The target is an EthD domain-containing protein from Alphaproteobacteria.

Target sequence: MIRLTVIYNVPANAAAFDAHYRDVHCPLVDKMPKVQGFSFSRGAVTSSDAAKPVHLVAYLDYASMADLEASLNSEAGKAAVADVANFADGGVTILTAEI

Starting binder: NPFEGLTPEERERRLRQQRAVFEIFVRIDYRRFKKRAKSDPNLKGLSEKEIRKLFMKEYPESYVEEFNISEEKFDELAEKYLSQ

This is the structural model for those sequences.
């Protein structure tokens, strides 16, 4: 199992972030192929690194790296990735790991 | 060196994971760059190809350091992921 983790830093406008994430971004992610699970943090996120405060953490799980690669290269995957630029003005950190 | 001592198979797996992260970042950064360029009076008239060339000239330093790749490898990967 491969987990893609997306860590969103605190944005300029948290309410606008949340509305766009819920109403626009999540539907785009839901169209992505080969995703075994999609979840994200609810409420406040606590971080030990006060210099990089985190607003939301999302998880996409795939059966393999091949499935993750195919998902990102799909039309739906390209649309979801491009949409991140529309709401994530605080920056992102992206991790891949075997779980 | 995180690749030291790895078998060829382990090294390939780590590189595939790194490439997936690179692809996501370069697509996000390029989308942000295009949005800024559309708002900049000095850049508004540029074609998408000209804007992509400018992006690739501006961004390699952070990618070279973060992903431990050469500028030539950045050019190769960014062209691959952004020309589609």
């Amino acid at each position: 199992m491969i987990r893609l983790t997306v860590i969103y830093n605190v944005p300029a406008n948290a309410a606008a972030f949340d509305a766009h994430y819920r109403d626009v971004h999540c539907p785009l992610v839901d169209k992505m192929p080969k995703v075994q699970g999609f979840s994200f943090s609810r409420g406040a996120v606590t971080s030990s690194d006060a210099a990089k405060p985190v607003h939301l953490v999302a998880y996409l799980d795939y059966a393999s790296m091949a499935d993750l690669e195919a998902s990102l290269n799909s039309e739906a995957g390209k649309a979801a990735v491009a949409d991140v630029a529309n709401f994530a003005d605080g920056g992102v950190t992206i991790l891949t790991a075997e779980i | 060196n995180p690749f030291e001592g790895l078998t060829p198979e382990e090294r390939e797996r780590r590189l595939r994971q790194q490439r997936a992260v690179f692809e996501i970042f370069v697509r996000i950064d390029y989308r942000r760059f295009k949005k800024r360029a559309k708002s900049d009076p000095n850049l508004k008239g540029l074609s998408e190809k000209e804007i992509r060339k400018l992006f690739m000239k501006e961004y390699p330093e952070s990618y070279v350091e973060e992903f431990n790749i050469s500028e030539e490898k950045f050019d190769e990967l960014a062209e691959k992921y952004l020309s589609q």

All structures and effects on binding described here are computed predictions, not laboratory measurements.

## Mutant 1

The R16F/R32M/K35Q variant of the binder is predicted to engage the target far less strongly than the starting design does. Originally, R16 forms a salt bridge with target E69, while R32 and K35 hydrogen bond to the target's A88 backbone and N86, respectively. The mutant cannot be placed reliably, perhaps because polar anchors at both ends of the binding surface of helix 1 change at once.

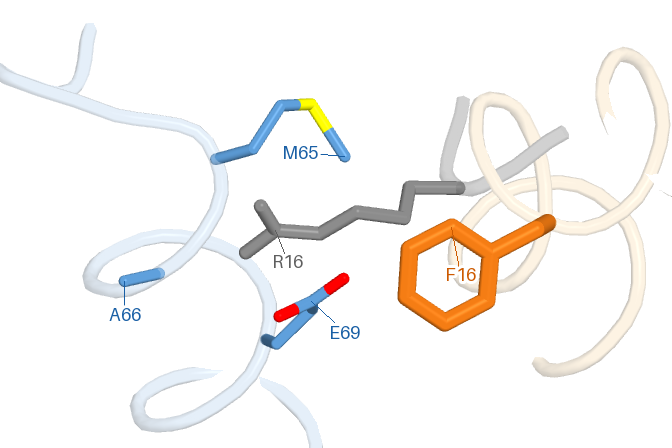
R16F laid onto the starting pose, with the old side chain gray, the new one orange and target M65, A66 and E69 blue. Only one of the repeated predictions is pictured each time, with dashes for its possible hydrogen bonds; some don't hold up in repeat predictions, and the text doesn't count them.

## Mutant 2

Introduced into the binder, R16K/E23V/I24E severely compromises predicted affinity, and no dependable pose emerges. I24 had rested against target L4, L72 and I94. Burying a charged glutamate in that hydrophobic patch is a likely cost, though the other mutations may contribute.

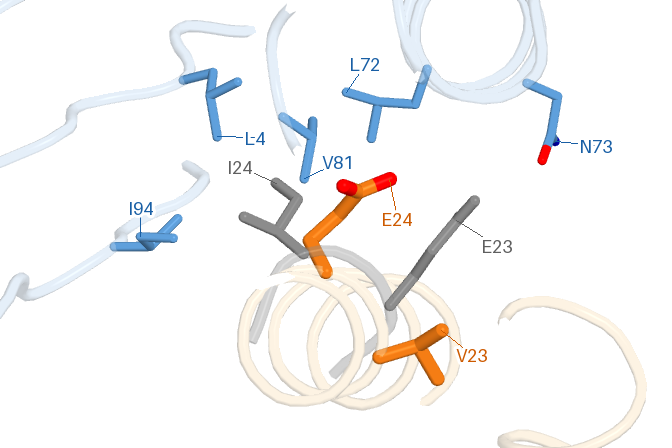
I24E and E23V laid onto the starting pose, near target L4, L72, N73 and I94.

## Mutant 3

With V21A/R31A/Y63M, the binder is expected to bind more tightly, so this becomes the running best. A21 still meets target I94, A31 only grazes target A82 and A85, and M63 in helix 2 makes no lasting contact. Elsewhere, I28 gains target V92, R32 gains a hydrogen bond to the target's D89 backbone, and R27 leaves the like-charged target K78. Smaller side chains may let the helix settle better.

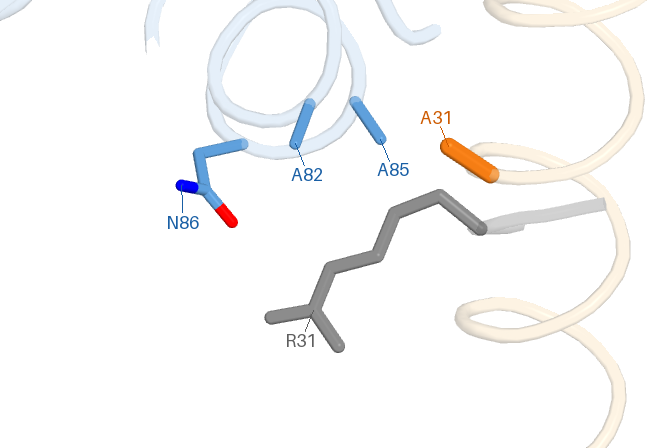
R31A beside target A82, A85 and N86.

## Mutant 4

The R16Q/F25G/R27M/I28V change seems to hurt predicted binding. Q16 loses the salt bridge to target E69, and M27 gives up both the hydrogen bond to the target's L72 backbone and contact with target V81. V28 keeps its predecessor's partners. The lost polar links are plausible causes, and glycine at 25 may also loosen the helix.

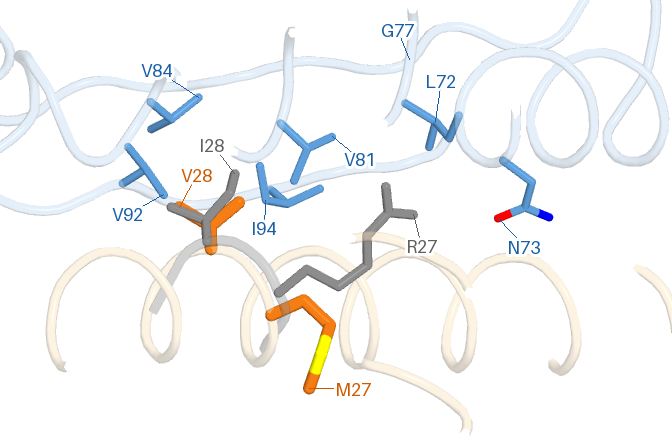
I28V and R27M with target L72, V81, V84 and V92.

## Mutant 5

The Q17L/I24V variant is predicted to engage the target more strongly than the running best, and is carried forward. L17 keeps glutamine's contact with target M65 and the backbone hydrogen bond to target T96, and adds packing against target I2, T96 and A97. V24 holds target L72 and I94 but slips off L4. Leucine's fit to a largely nonpolar patch probably helps, although the two mutations are not separated.

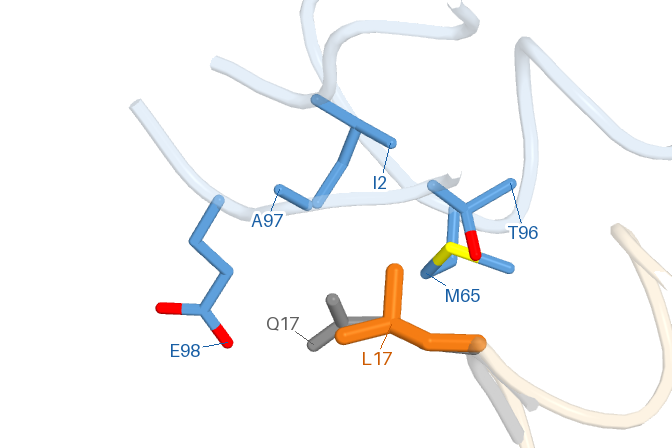
Q17L among target I2, M65, T96 and A97.

## Mutant 6

Introducing Y30F/R32K leaves predicted affinity about the same, and the running best stands. Position 30 has no stable target contact either way. K32 retains target A85 and the hydrogen bond to the A88 backbone but drops the one to D89, while binder K35 gains one to the target's A85 backbone. The lost bond may be dispensable, or compensated.

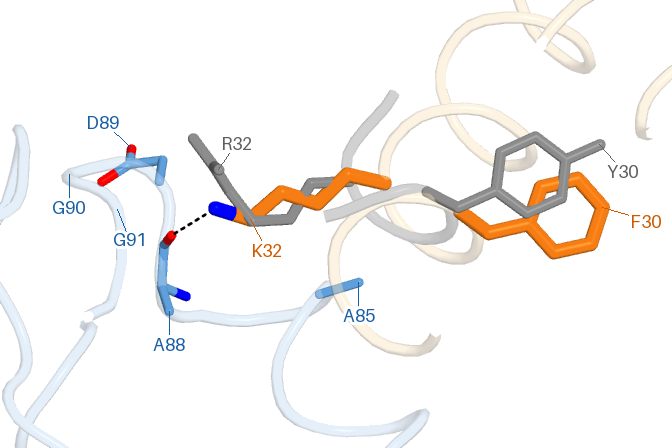
R32K and Y30F, with target A85, A88 and D89.

## Mutant 7

With R16P/A21V/K35F, the binder is expected to bind far less tightly. There is no trustworthy pose to inspect, but proline cannot replace R16's salt bridge to target E69 and tends to disrupt helices. It is a likelier culprit than V21, which the starting design accommodated. The effect of F35 is unresolved.

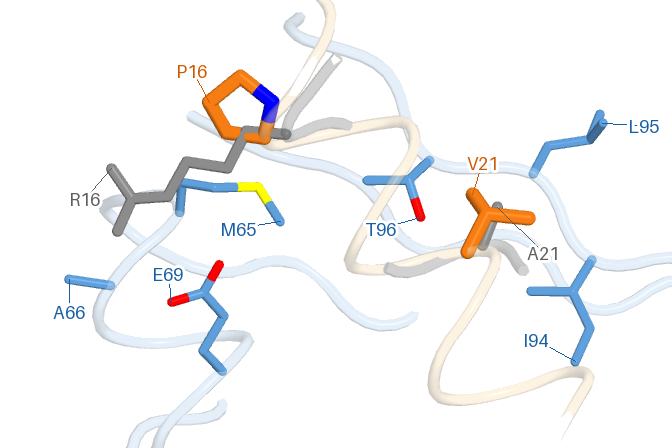
R16P and A21V laid onto the running best's pose, near target M65, E69, I94 and T96.

## Mutant 8

The F25Y/K35N change seems to do little to predicted binding and is not kept. Y25 lies against target V92 and I94 just as phenylalanine did, and N35 trades packing on target A85 for a hydrogen bond to its backbone. Both positions appear to allow some variety.

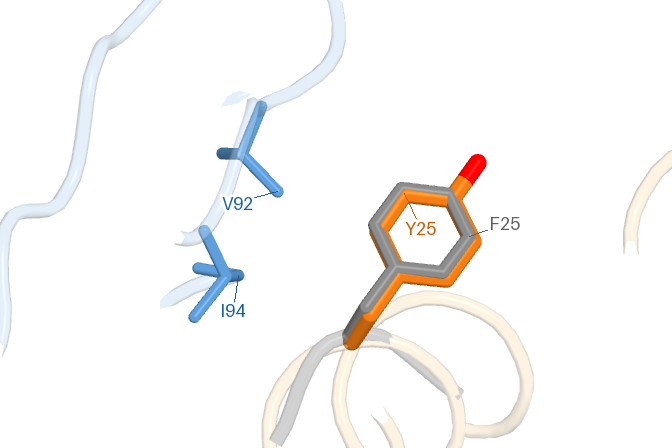
F25Y beside target V92 and I94.

## Mutant 9

The R13K/L17Y/A21Q/E23Q variant is modelled as engaging the target less strongly than the running best. K13 preserves a salt bridge to target E98, and Q23 gains contacts with target L72 and N73. However, Y17 loses the backbone hydrogen bond to target T96, and Q21 only brushes target I94 and T96, where alanine sat snugly. Extra bulk at 17 and 21 may unseat the helix.

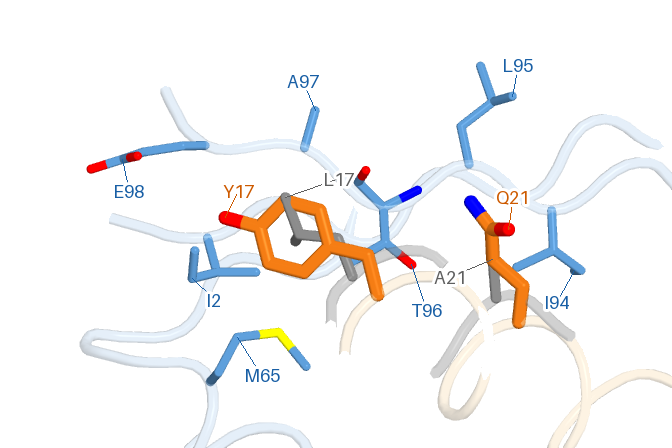
L17Y and A21Q with target I2, M65, I94 and T96.

## Mutant 10

Introduced together, R13K/I28M/R32K/K35N sharply reduce predicted affinity. M28 keeps target V84 but exchanges V92 for V81 and I94, while binder K32 and N35 barely reach the target. K13 keeps its salt bridge. R32K and K35N each appeared in neutral mutants, so suspicion falls on the longer, unbranched methionine, or on the combination.

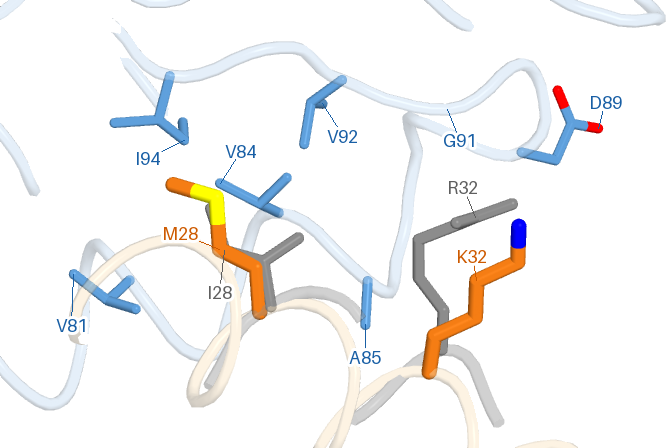
I28M and R32K with target V81, V84, A85 and V92.

## Mutant 11

With E23K/F25L/R32K/M56I, the binder is expected to bind far more tightly, giving a new running best. Where E23 hardly reached target N73, K23 hydrogen bonds to it and leans on target L72. L25 keeps target I94, K32 keeps target A85 and A88, and I56 has no persistent contact. V24 and I28 both gain target V81, while packing on target V92 is lost. Lysine's reach and this shifted packing may explain the gain, but no single mutation can claim it.

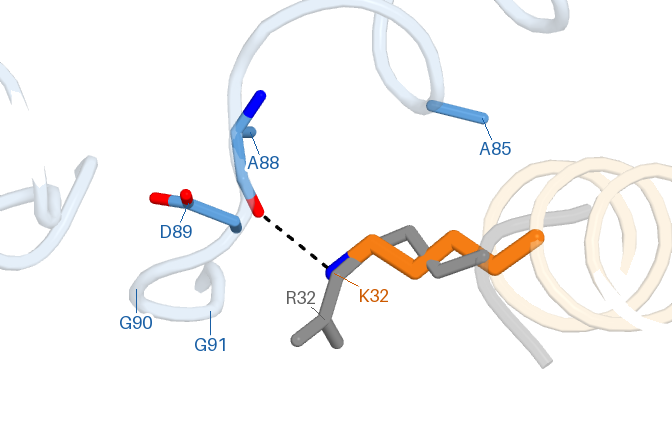
R32K near target A85, A88 and D89.

## Mutant 12

The I51V/P60R/V64A change seems to help predicted binding and is carried forward. All three positions lie in helix 2, without steady target contact before or after, so the contacts do not explain the improvement.

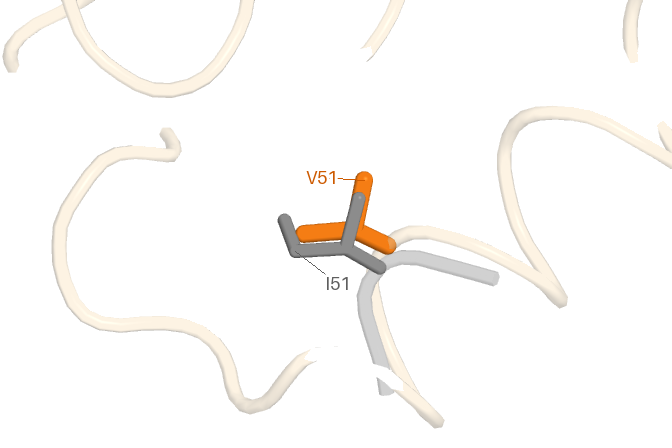
I51V, with no target residue close enough to draw.

## Mutant 13

The V26L/N42R variant is predicted to engage the target about as strongly as the running best, and is set aside. Neither position 26 in helix 1 nor position 42 in a loop holds the target in either form, which fits the neutral result.

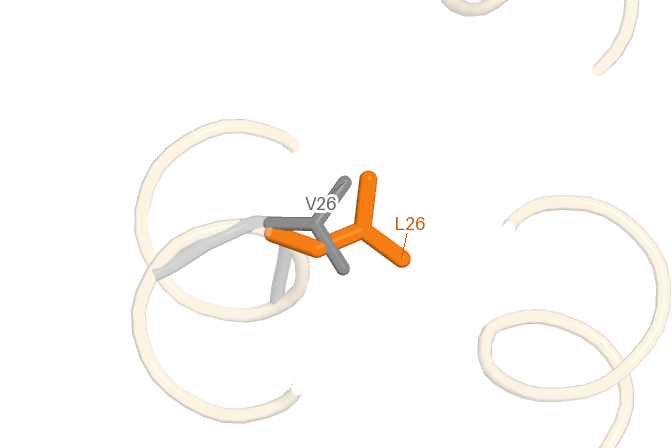
V26L, with no target residue within drawing range.

## Mutant 14

Introducing L17Q/K23R/L25N/Y30F compromises predicted affinity. Q17 loses target I2 and A97 and the backbone hydrogen bond to T96. R23 still bonds to target N73, N25 still touches target I94, and F30 stays off the interface. Together with mutant 5, this suggests that leucine at 17 matters.

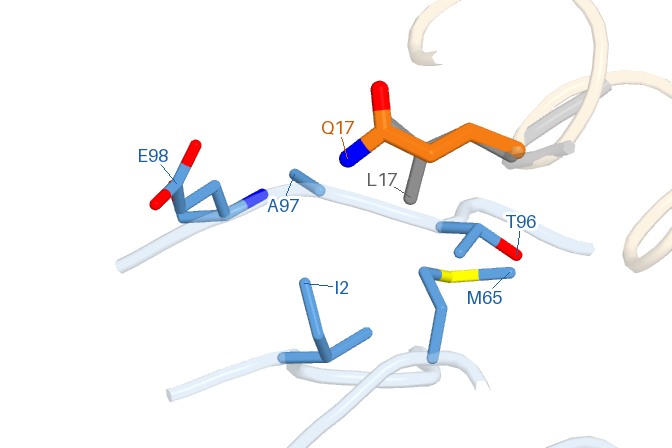
L17Q among target I2, M65, T96 and A97.

## Mutant 15

With R16K/L17H/A20V/Q84F, the binder is expected to bind less tightly. H17 adds hydrogen bonds to target T96, V20 packs against target L68 and T96, and F84 meets target K78. Yet H17 loses target I2, and K16, despite its positive charge, loses the salt bridge to target E69. L25 also slips off target I94. These losses apparently outweigh the new contacts.

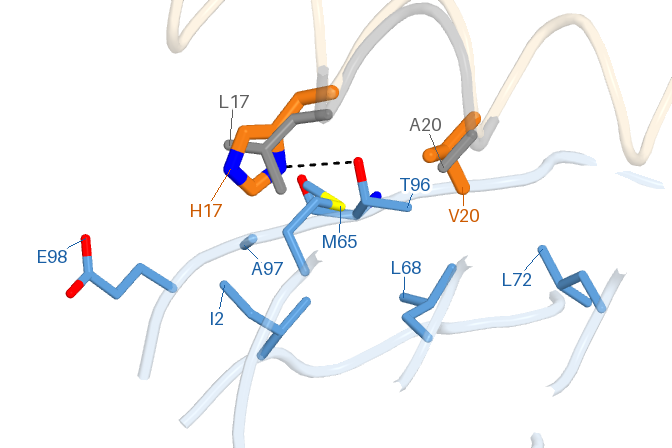
L17H and A20V with target I2, M65, L68 and T96.

## Mutant 16

The A21L/K32N change seems to hurt predicted binding badly, leaving no reliable pose. Leucine may be too large for the space where A21 meets target I94, echoing glutamine in mutant 9. Asparagine may also be too short to reach the target's A88 backbone as K32 does.

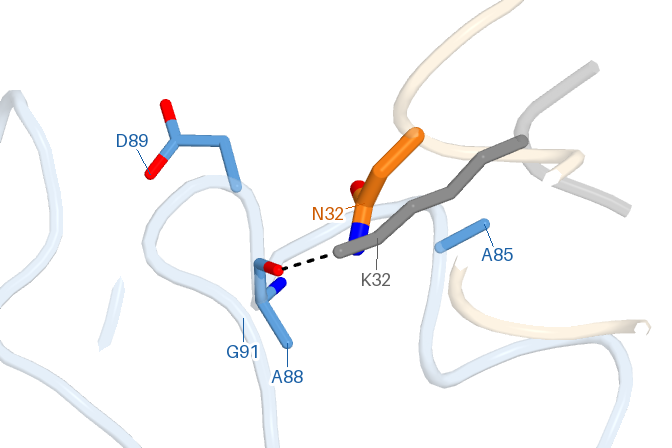
K32N with target A85, A88 and D89.

## What the target wants

The best design overall is mutant 12, which also carries the mutations of mutants 3, 5 and 11. Its interface is confidently modelled, and it is predicted to bind far better than the start.

Final binder: NPFEGLTPEERERRLRLQRAAFKVLVRIDYAKFKKRAKSDPNLKGLSEKEVRKLFIKEYRESMAEEFNISEEKFDELAEKYLSQ

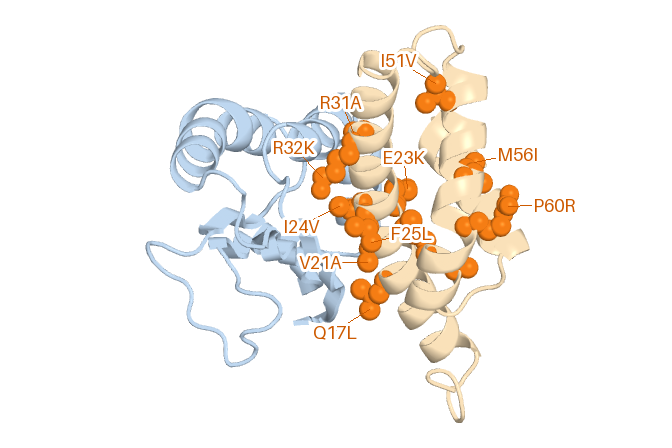
The final complex, with the target pale blue, the binder pale orange and side chains that differ from the start as orange spheres.

The predictions favor an interface carried by helix 1, with a hydrophobic center of modestly sized side chains. L17 covers target I2, M65, T96 and A97. A small A21, with V24 and L25, gathers around target I94, V24 also reaches target L4 and L72, and I28 rests on target V81 and V84.

Around this center they favor long, positively charged side chains: R16 for a salt bridge to target E69, K23 for a hydrogen bond to target N73, and R27 and lysine or arginine at 32 for the target's L72 and A88 backbones. A polar residue at 35 can bond to target A85 or N86.

Because mutations always came in groups, the cautions are inferences. The predictions argue against replacing R16, placing a charge at 24, putting a large side chain at 21, or introducing proline or glycine into the binding helix.